Antibody substitutions at a helical surface of Entamoeba peptidyl-tRNA hydrolase

The surface covered by this antibody Fv lay mainly along two helical stretches of its target, peptidyl-tRNA hydrolase from Entamoeba. Valines and leucines formed a hydrophobic patch there, bordered by charged residues and the target's amino terminus. All structures and binding outcomes described here were predicted by computation, and none was measured at the bench.

The target sequence was: MEYKMVLCVRNDIPMSIGKKCSQCAHAAIGCFQKAMEISPECIIEWENQGAKKVVVKIEDVKEFEVMKQTYEELGILYYEVVDAGRTEINPGTITVLGVGPGPTVLIDVVTGDKHLL

The starting Fv was: VH: DVQLQESGPSLVKPSQTLSLTCSVTGDPIKVYILSWIRKFPGNRLEYMGYVSYRGSTFYNPSLKSRISITRDTSKNQYYLDLNSVTTEDTATYYCANIILKYWGQGTLVTVSA VL: DIVLTQSPATLSVTPGNSVSLSCRASQSVDNLLHWYQQKSHESPRLLIKFASELLSGIPSRFSGSGSGTDFTLSINSVETEDFGMYFCQQLVERPWTFGGGTKLEIK

Numbering runs sequentially along each chain and follows no antibody scheme. Binder residues are marked VH or VL, and all others belong to the target. Each variant was compared with its parent, the best design up to that point.

On the matter of VL Asp30 to Ile, predicted binding suffered. In the parent, this CDR-L1 aspartate lay against the target's Met1. The variant could not be placed on the target with confidence, so there were no reliable new contacts to explain the loss. The aspartate stayed.

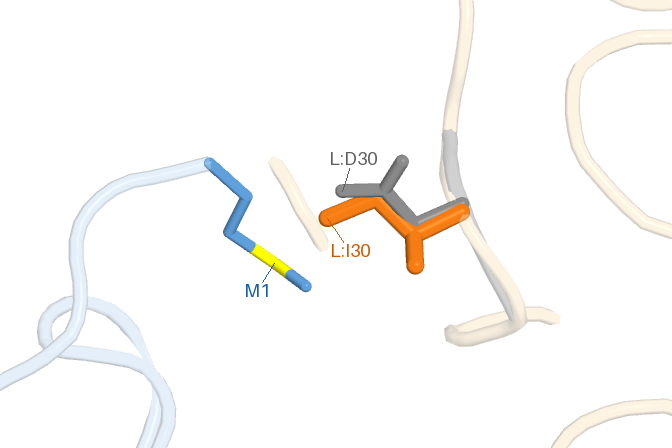
VL Asp30 to Ile is shown beside target Met1, with the variant laid onto the parent's pose, the old side chain gray, the new one orange and the target blue. These views use one predicted model apiece and draw its polar contacts as dashes; only those that persist from model to model count as bonds in the text.

After VH Ser52 to Asn, computed binding of the target improved. Both side chains at this CDR-H2 position hydrogen-bonded to Asp113, but in the variant the nearby VH Arg54 also formed a salt bridge with that aspartate. The longer amide may have preserved the polar contact while letting the loop settle more favorably. Asparagine was carried forward.

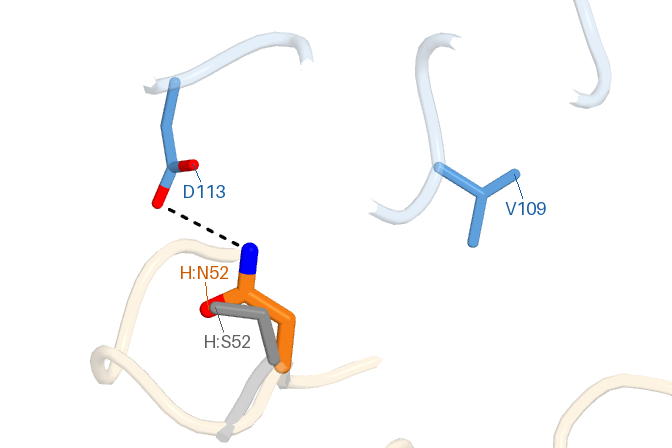
VH Ser52 to Asn is shown with target Val109 and Asp113.

By the model's reckoning, the VH Tyr32 to Lys variant was about as good a binder as the parent. Lysine in CDR-H1 rested against Val66, as tyrosine had. Elsewhere, new packing appeared at Gly75, Val105 and Val109, while a contact with Glu65 and hydrogen bonds to Glu73 and Asp113 disappeared. These changes may have offset one another, and tyrosine was retained.

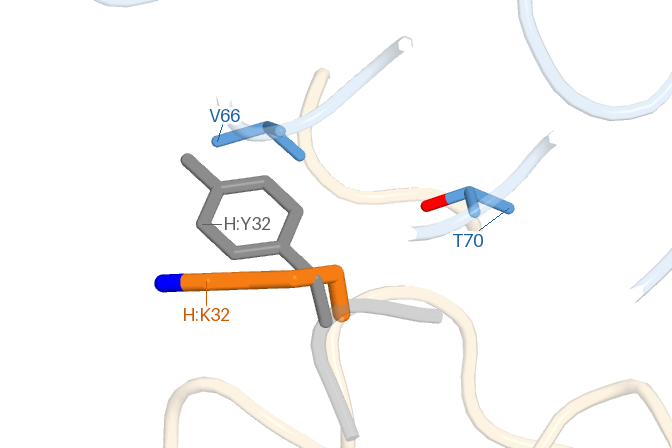
VH Tyr32 to Lys is shown with target Val66 and Thr70.

The VH Ile33 to Val variant was expected to bind more avidly than the parent. Valine, one carbon smaller, preserved this CDR-H1 position's contact with Val109. Around it, VH Tyr50 met Val109, VH Asn52 hydrogen-bonded to that residue's backbone, and VH Tyr32 reached Gln69, although VH Ile29 left Glu65 and VH Ser56 lost its hydrogen bond to Asp113. Trimming the side chain plausibly let its neighbors close in. Valine joined the parent.

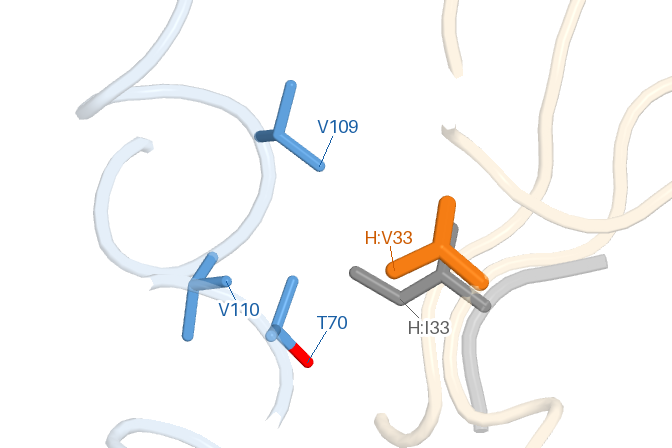
VH Ile33 to Val is shown with target Thr70, Val109 and Val110.

VH Ser56 to Lys probably impaired binding, according to the prediction. Both residues touched Asp113 from CDR-H2, but lysine formed no salt bridge with it, a reminder that neighboring opposite charges need not pair. The contacts offered no clear cause for the decline, and serine was kept.

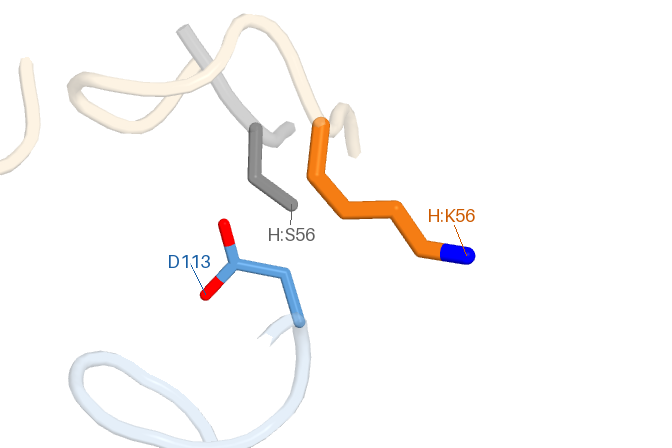
VH Ser56 to Lys is shown with target Asp113.

As for VL Val92 to Ala, modelled binding improved. Alanine in CDR-L3 still touched Met1, and VL Asp30 gained a hydrogen bond to Tyr3. Removing the branched side chain may have given the target's amino terminus room to fit against VL. The substitution was adopted.

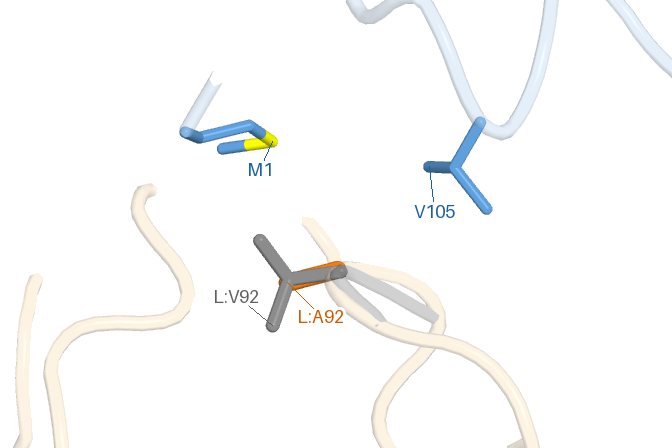
VL Val92 to Ala is shown with target Met1 and Val105.

When VH Tyr32 to Lys was tried on this newer parent, predicted binding remained comparable. Lysine preserved the contact with Val66 and a hydrogen bond to Gln69, though not tyrosine's packing against Gln69. A hydrocarbon stem with a polar tip apparently did much the same job as the phenol ring. Tyrosine stayed.

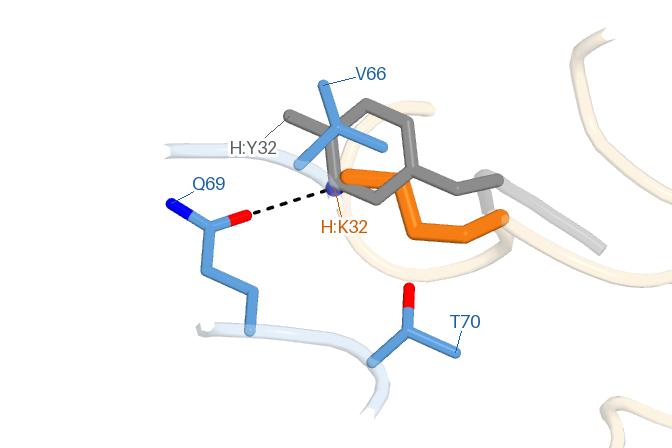
VH Tyr32 to Lys is shown with target Val66, Gln69 and Thr70.

The model rated the VL Trp96 to Phe variant about level with the parent. Tryptophan in CDR-L3 spanned Val105 and Val109, whereas the smaller ring reached only Val105. Several VH residues also covered Val109, which may have made that contact dispensable. The parent kept tryptophan.

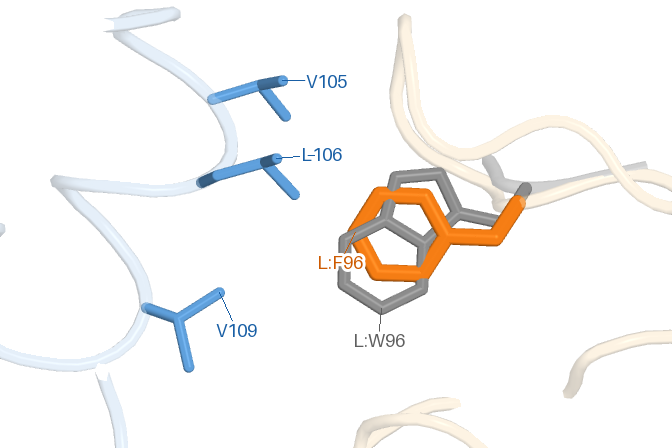
VL Trp96 to Phe is shown with target Val105, Leu106 and Val109.

The VH Ile99 to Met variant was expected to bind much as the parent did. Both CDR-H3 side chains lay against Glu73 and Leu74, suggesting that a flexible hydrophobic residue could fill this space as well as a branched one. Isoleucine remained.

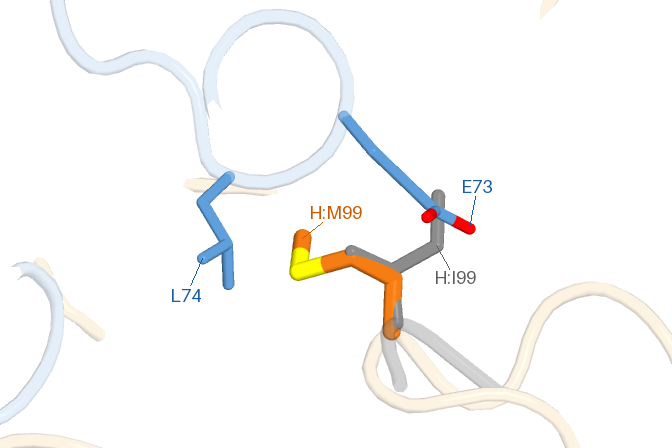
VH Ile99 to Met is shown with target Glu73 and Leu74.

VL Lys49 to Tyr together with VL Arg94 to Met probably made little difference to binding, as modelled. The framework lysine had only grazed Glu73, and tyrosine found no lasting contact. In CDR-L3, methionine leaned on Val105 as arginine had, while VL Trp96 lost touch with Val105 and Val109. The individual effects could not be separated, and neither substitution was kept.

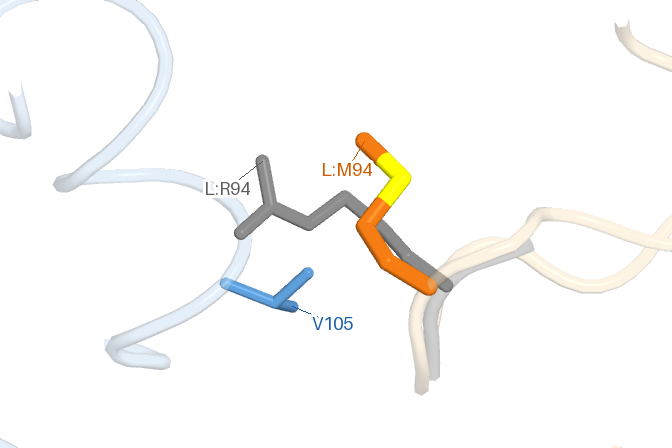
VL Arg94 to Met is shown with target Val105.

In the case of VL Asp30 to Leu, computed binding suffered. Leucine touched Met1 and Tyr3 but could not reproduce aspartate's hydrogen bond to Tyr3, and VL Trp96 slipped off Val105. The missing bond was unlikely to be the whole explanation, since isoleucine had fared poorly before that bond appeared. Together the variants suggested that this position preferred a polar or charged side chain, and aspartate was retained.

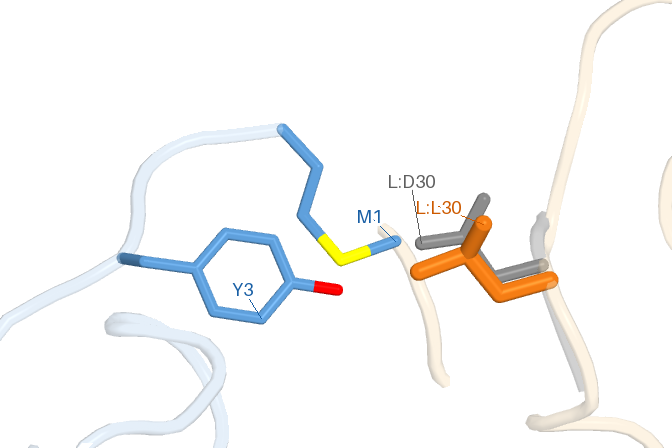
VL Asp30 to Leu is shown with target Met1 and Tyr3.

Predicted binding of the target deteriorated after VH Ile99 to His. Histidine kept the contact with Glu73 but lost Leu74, while the backbone of VH Lys30 gained a hydrogen bond to Gln69. Isoleucine and methionine had both reached Leu74, so covering that hydrophobic side chain seemed to be this position's main job. Histidine was dropped.

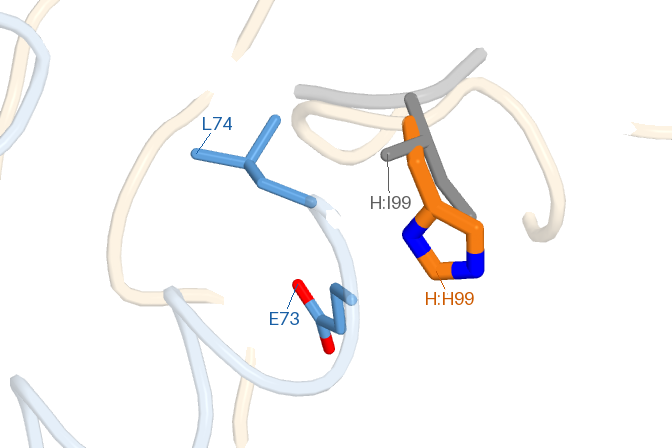
VH Ile99 to His is shown with target Glu73 and Leu74.

In the model's estimation, the variant combining VH Asn52 to Leu and VH Ser56 to Lys was a far weaker binder than the parent. Leucine lay against Val109, Gly112 and Asp113 but gave up asparagine's hydrogen bond to the Val109 backbone. Lysine still touched Asp113 and bonded to the Gly112 backbone. Although hydrogen bonds also appeared elsewhere, VH Tyr50 lost Val109, and VH Tyr53 lost both Val66 and its bond to Glu63, suggesting a broad disturbance of CDR-H2. Lysine alone had already been unfavorable, so the loss could not be assigned wholly to leucine. Both were discarded.

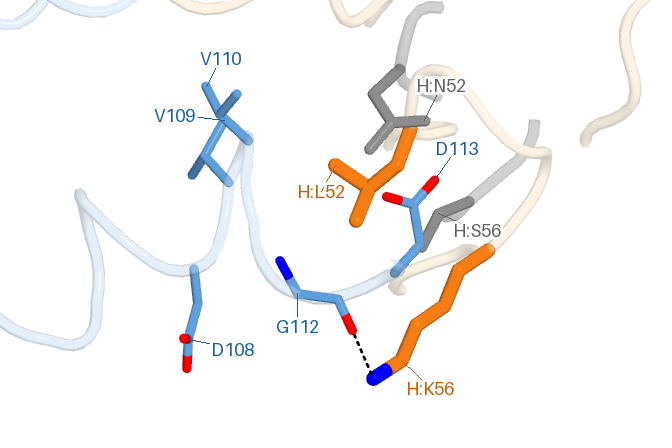
VH Asn52 to Leu and VH Ser56 to Lys are shown with target Asp108, Val109, Val110, Gly112 and Asp113.

The variant carrying VH Arg54 to Tyr and VL Phe50 to Trp was expected to bind more tightly than the parent. Arginine in CDR-H2 had formed salt bridges with Glu63 and Asp113, but sat near the like charge of Lys114. Tyrosine rested against Glu63 and Lys114 and hydrogen-bonded to the Glu63 backbone. In CDR-L2, phenylalanine had covered Leu74 and Gly75, whereas tryptophan bridged Leu74 and Leu106. Meanwhile, VH Tyr53 released Glu63 and VL Leu91 left Leu106. Relief of charge repulsion, better hydrophobic coverage or both could have accounted for the gain. Neither substitution was tested alone, and both were carried forward.

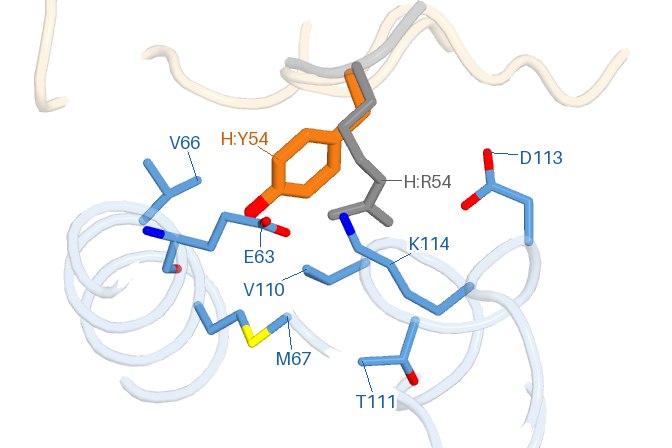
VH Arg54 to Tyr is shown with target residues including Glu63, Asp113 and Lys114.

VL Ala92 to Leu probably impaired binding severely, judging by the prediction. Alanine only brushed Met1 and Val105 in this parent, while leucine pressed against Met1. That contact did not itself explain so large a loss, but alanine had also outperformed valine, which pointed to limited room. Alanine stayed.

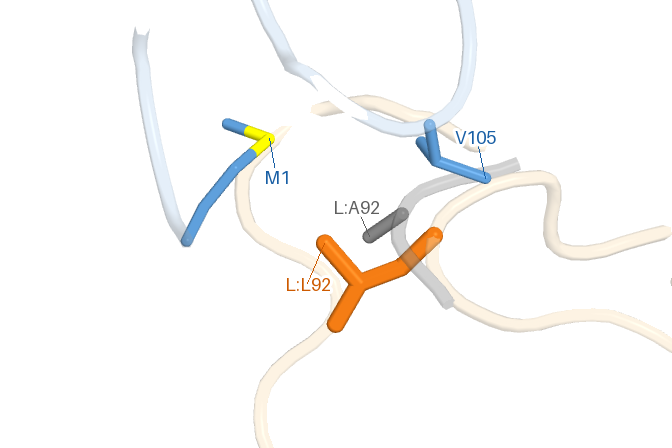
VL Ala92 to Leu is shown with target Met1 and Val105.

With VH Ile98 to Val and VL Leu32 to Phe together, modelled binding suffered greatly. The shorter CDR-H3 side chain held Leu74 but no longer reached Val109. Phenylalanine in CDR-L1 met Met1, Pro103 and Leu106, just as leucine had. A gap at the first site or crowding at the second might have been responsible, and the pair was rejected.

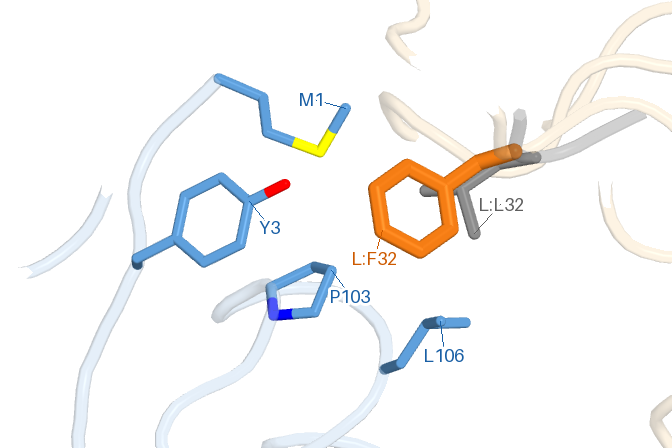
VL Leu32 to Phe is shown with target Met1, Tyr3, Pro103 and Leu106.

After VL Leu32 to Trp, computed binding deteriorated. Tryptophan kept leucine's contacts with Met1, Pro103 and Leu106, and VL Trp96 gained one with Leu106, so lost contacts were not the explanation. A broad, rigid ring may have fitted less well than leucine, a reading consistent with the variant containing phenylalanine. Leucine was kept.

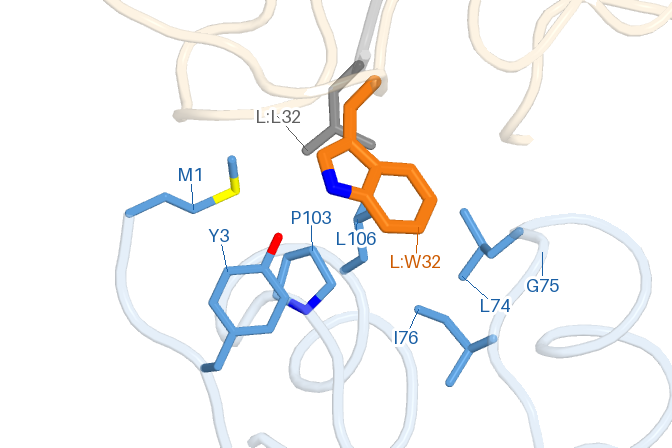
VL Leu32 to Trp is shown with target residues including Met1, Pro103 and Leu106.

The best design overall combined VH Ile33 to Val, VH Ser52 to Asn, VH Arg54 to Tyr, VL Phe50 to Trp and VL Val92 to Ala. It was predicted to bind far better than the starting Fv, and its interface was modelled with confidence.

Its sequence was: VH: DVQLQESGPSLVKPSQTLSLTCSVTGDPIKVYVLSWIRKFPGNRLEYMGYVNYYGSTFYNPSLKSRISITRDTSKNQYYLDLNSVTTEDTATYYCANIILKYWGQGTLVTVSA VL: DIVLTQSPATLSVTPGNSVSLSCRASQSVDNLLHWYQQKSHESPRLLIKWASELLSGIPSRFSGSGSGTDFTLSINSVETEDFGMYFCQQLAERPWTFGGGTKLEIK

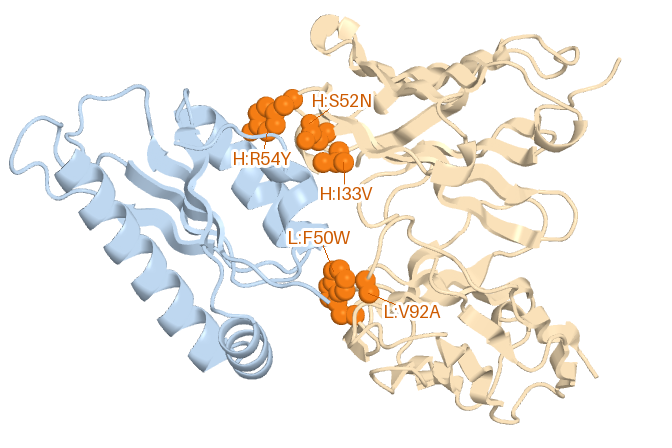
The final complex is shown with the target pale blue, the binder pale orange and the side chains that differ from the start as orange spheres.

Taken together, the predictions favored closely fitted hydrophobic cover for the target's Leu74, Leu106 and Val109. VH Val33, VH Tyr50, VH Ile98 and VL Trp96 surrounded Val109, VL Trp50 bridged the two leucines, and VL Leu32 lay among Met1, Pro103 and Leu106. Isoleucine or methionine at VH 99 served to cover Leu74. At the margins, the favored residues could form hydrogen bonds: VH Asn52 to the Val109 backbone, VH Ser56 to Asp113, VL Asp30 to Tyr3, and the neutral VH Tyr54, adopted jointly with VL Trp50, to the Glu63 backbone. VL 92 did best with a small side chain, while VH 32 tolerated lysine and VL 96 phenylalanine. The predictions argued against bulk at VL 92, a large aromatic ring at VL 32, aliphatic residues at VL 30, histidine at VH 99 and lysine at VH 56. On the less direct evidence of paired substitutions, they also counseled against shortening VH Ile98 or making VH 52 hydrophobic.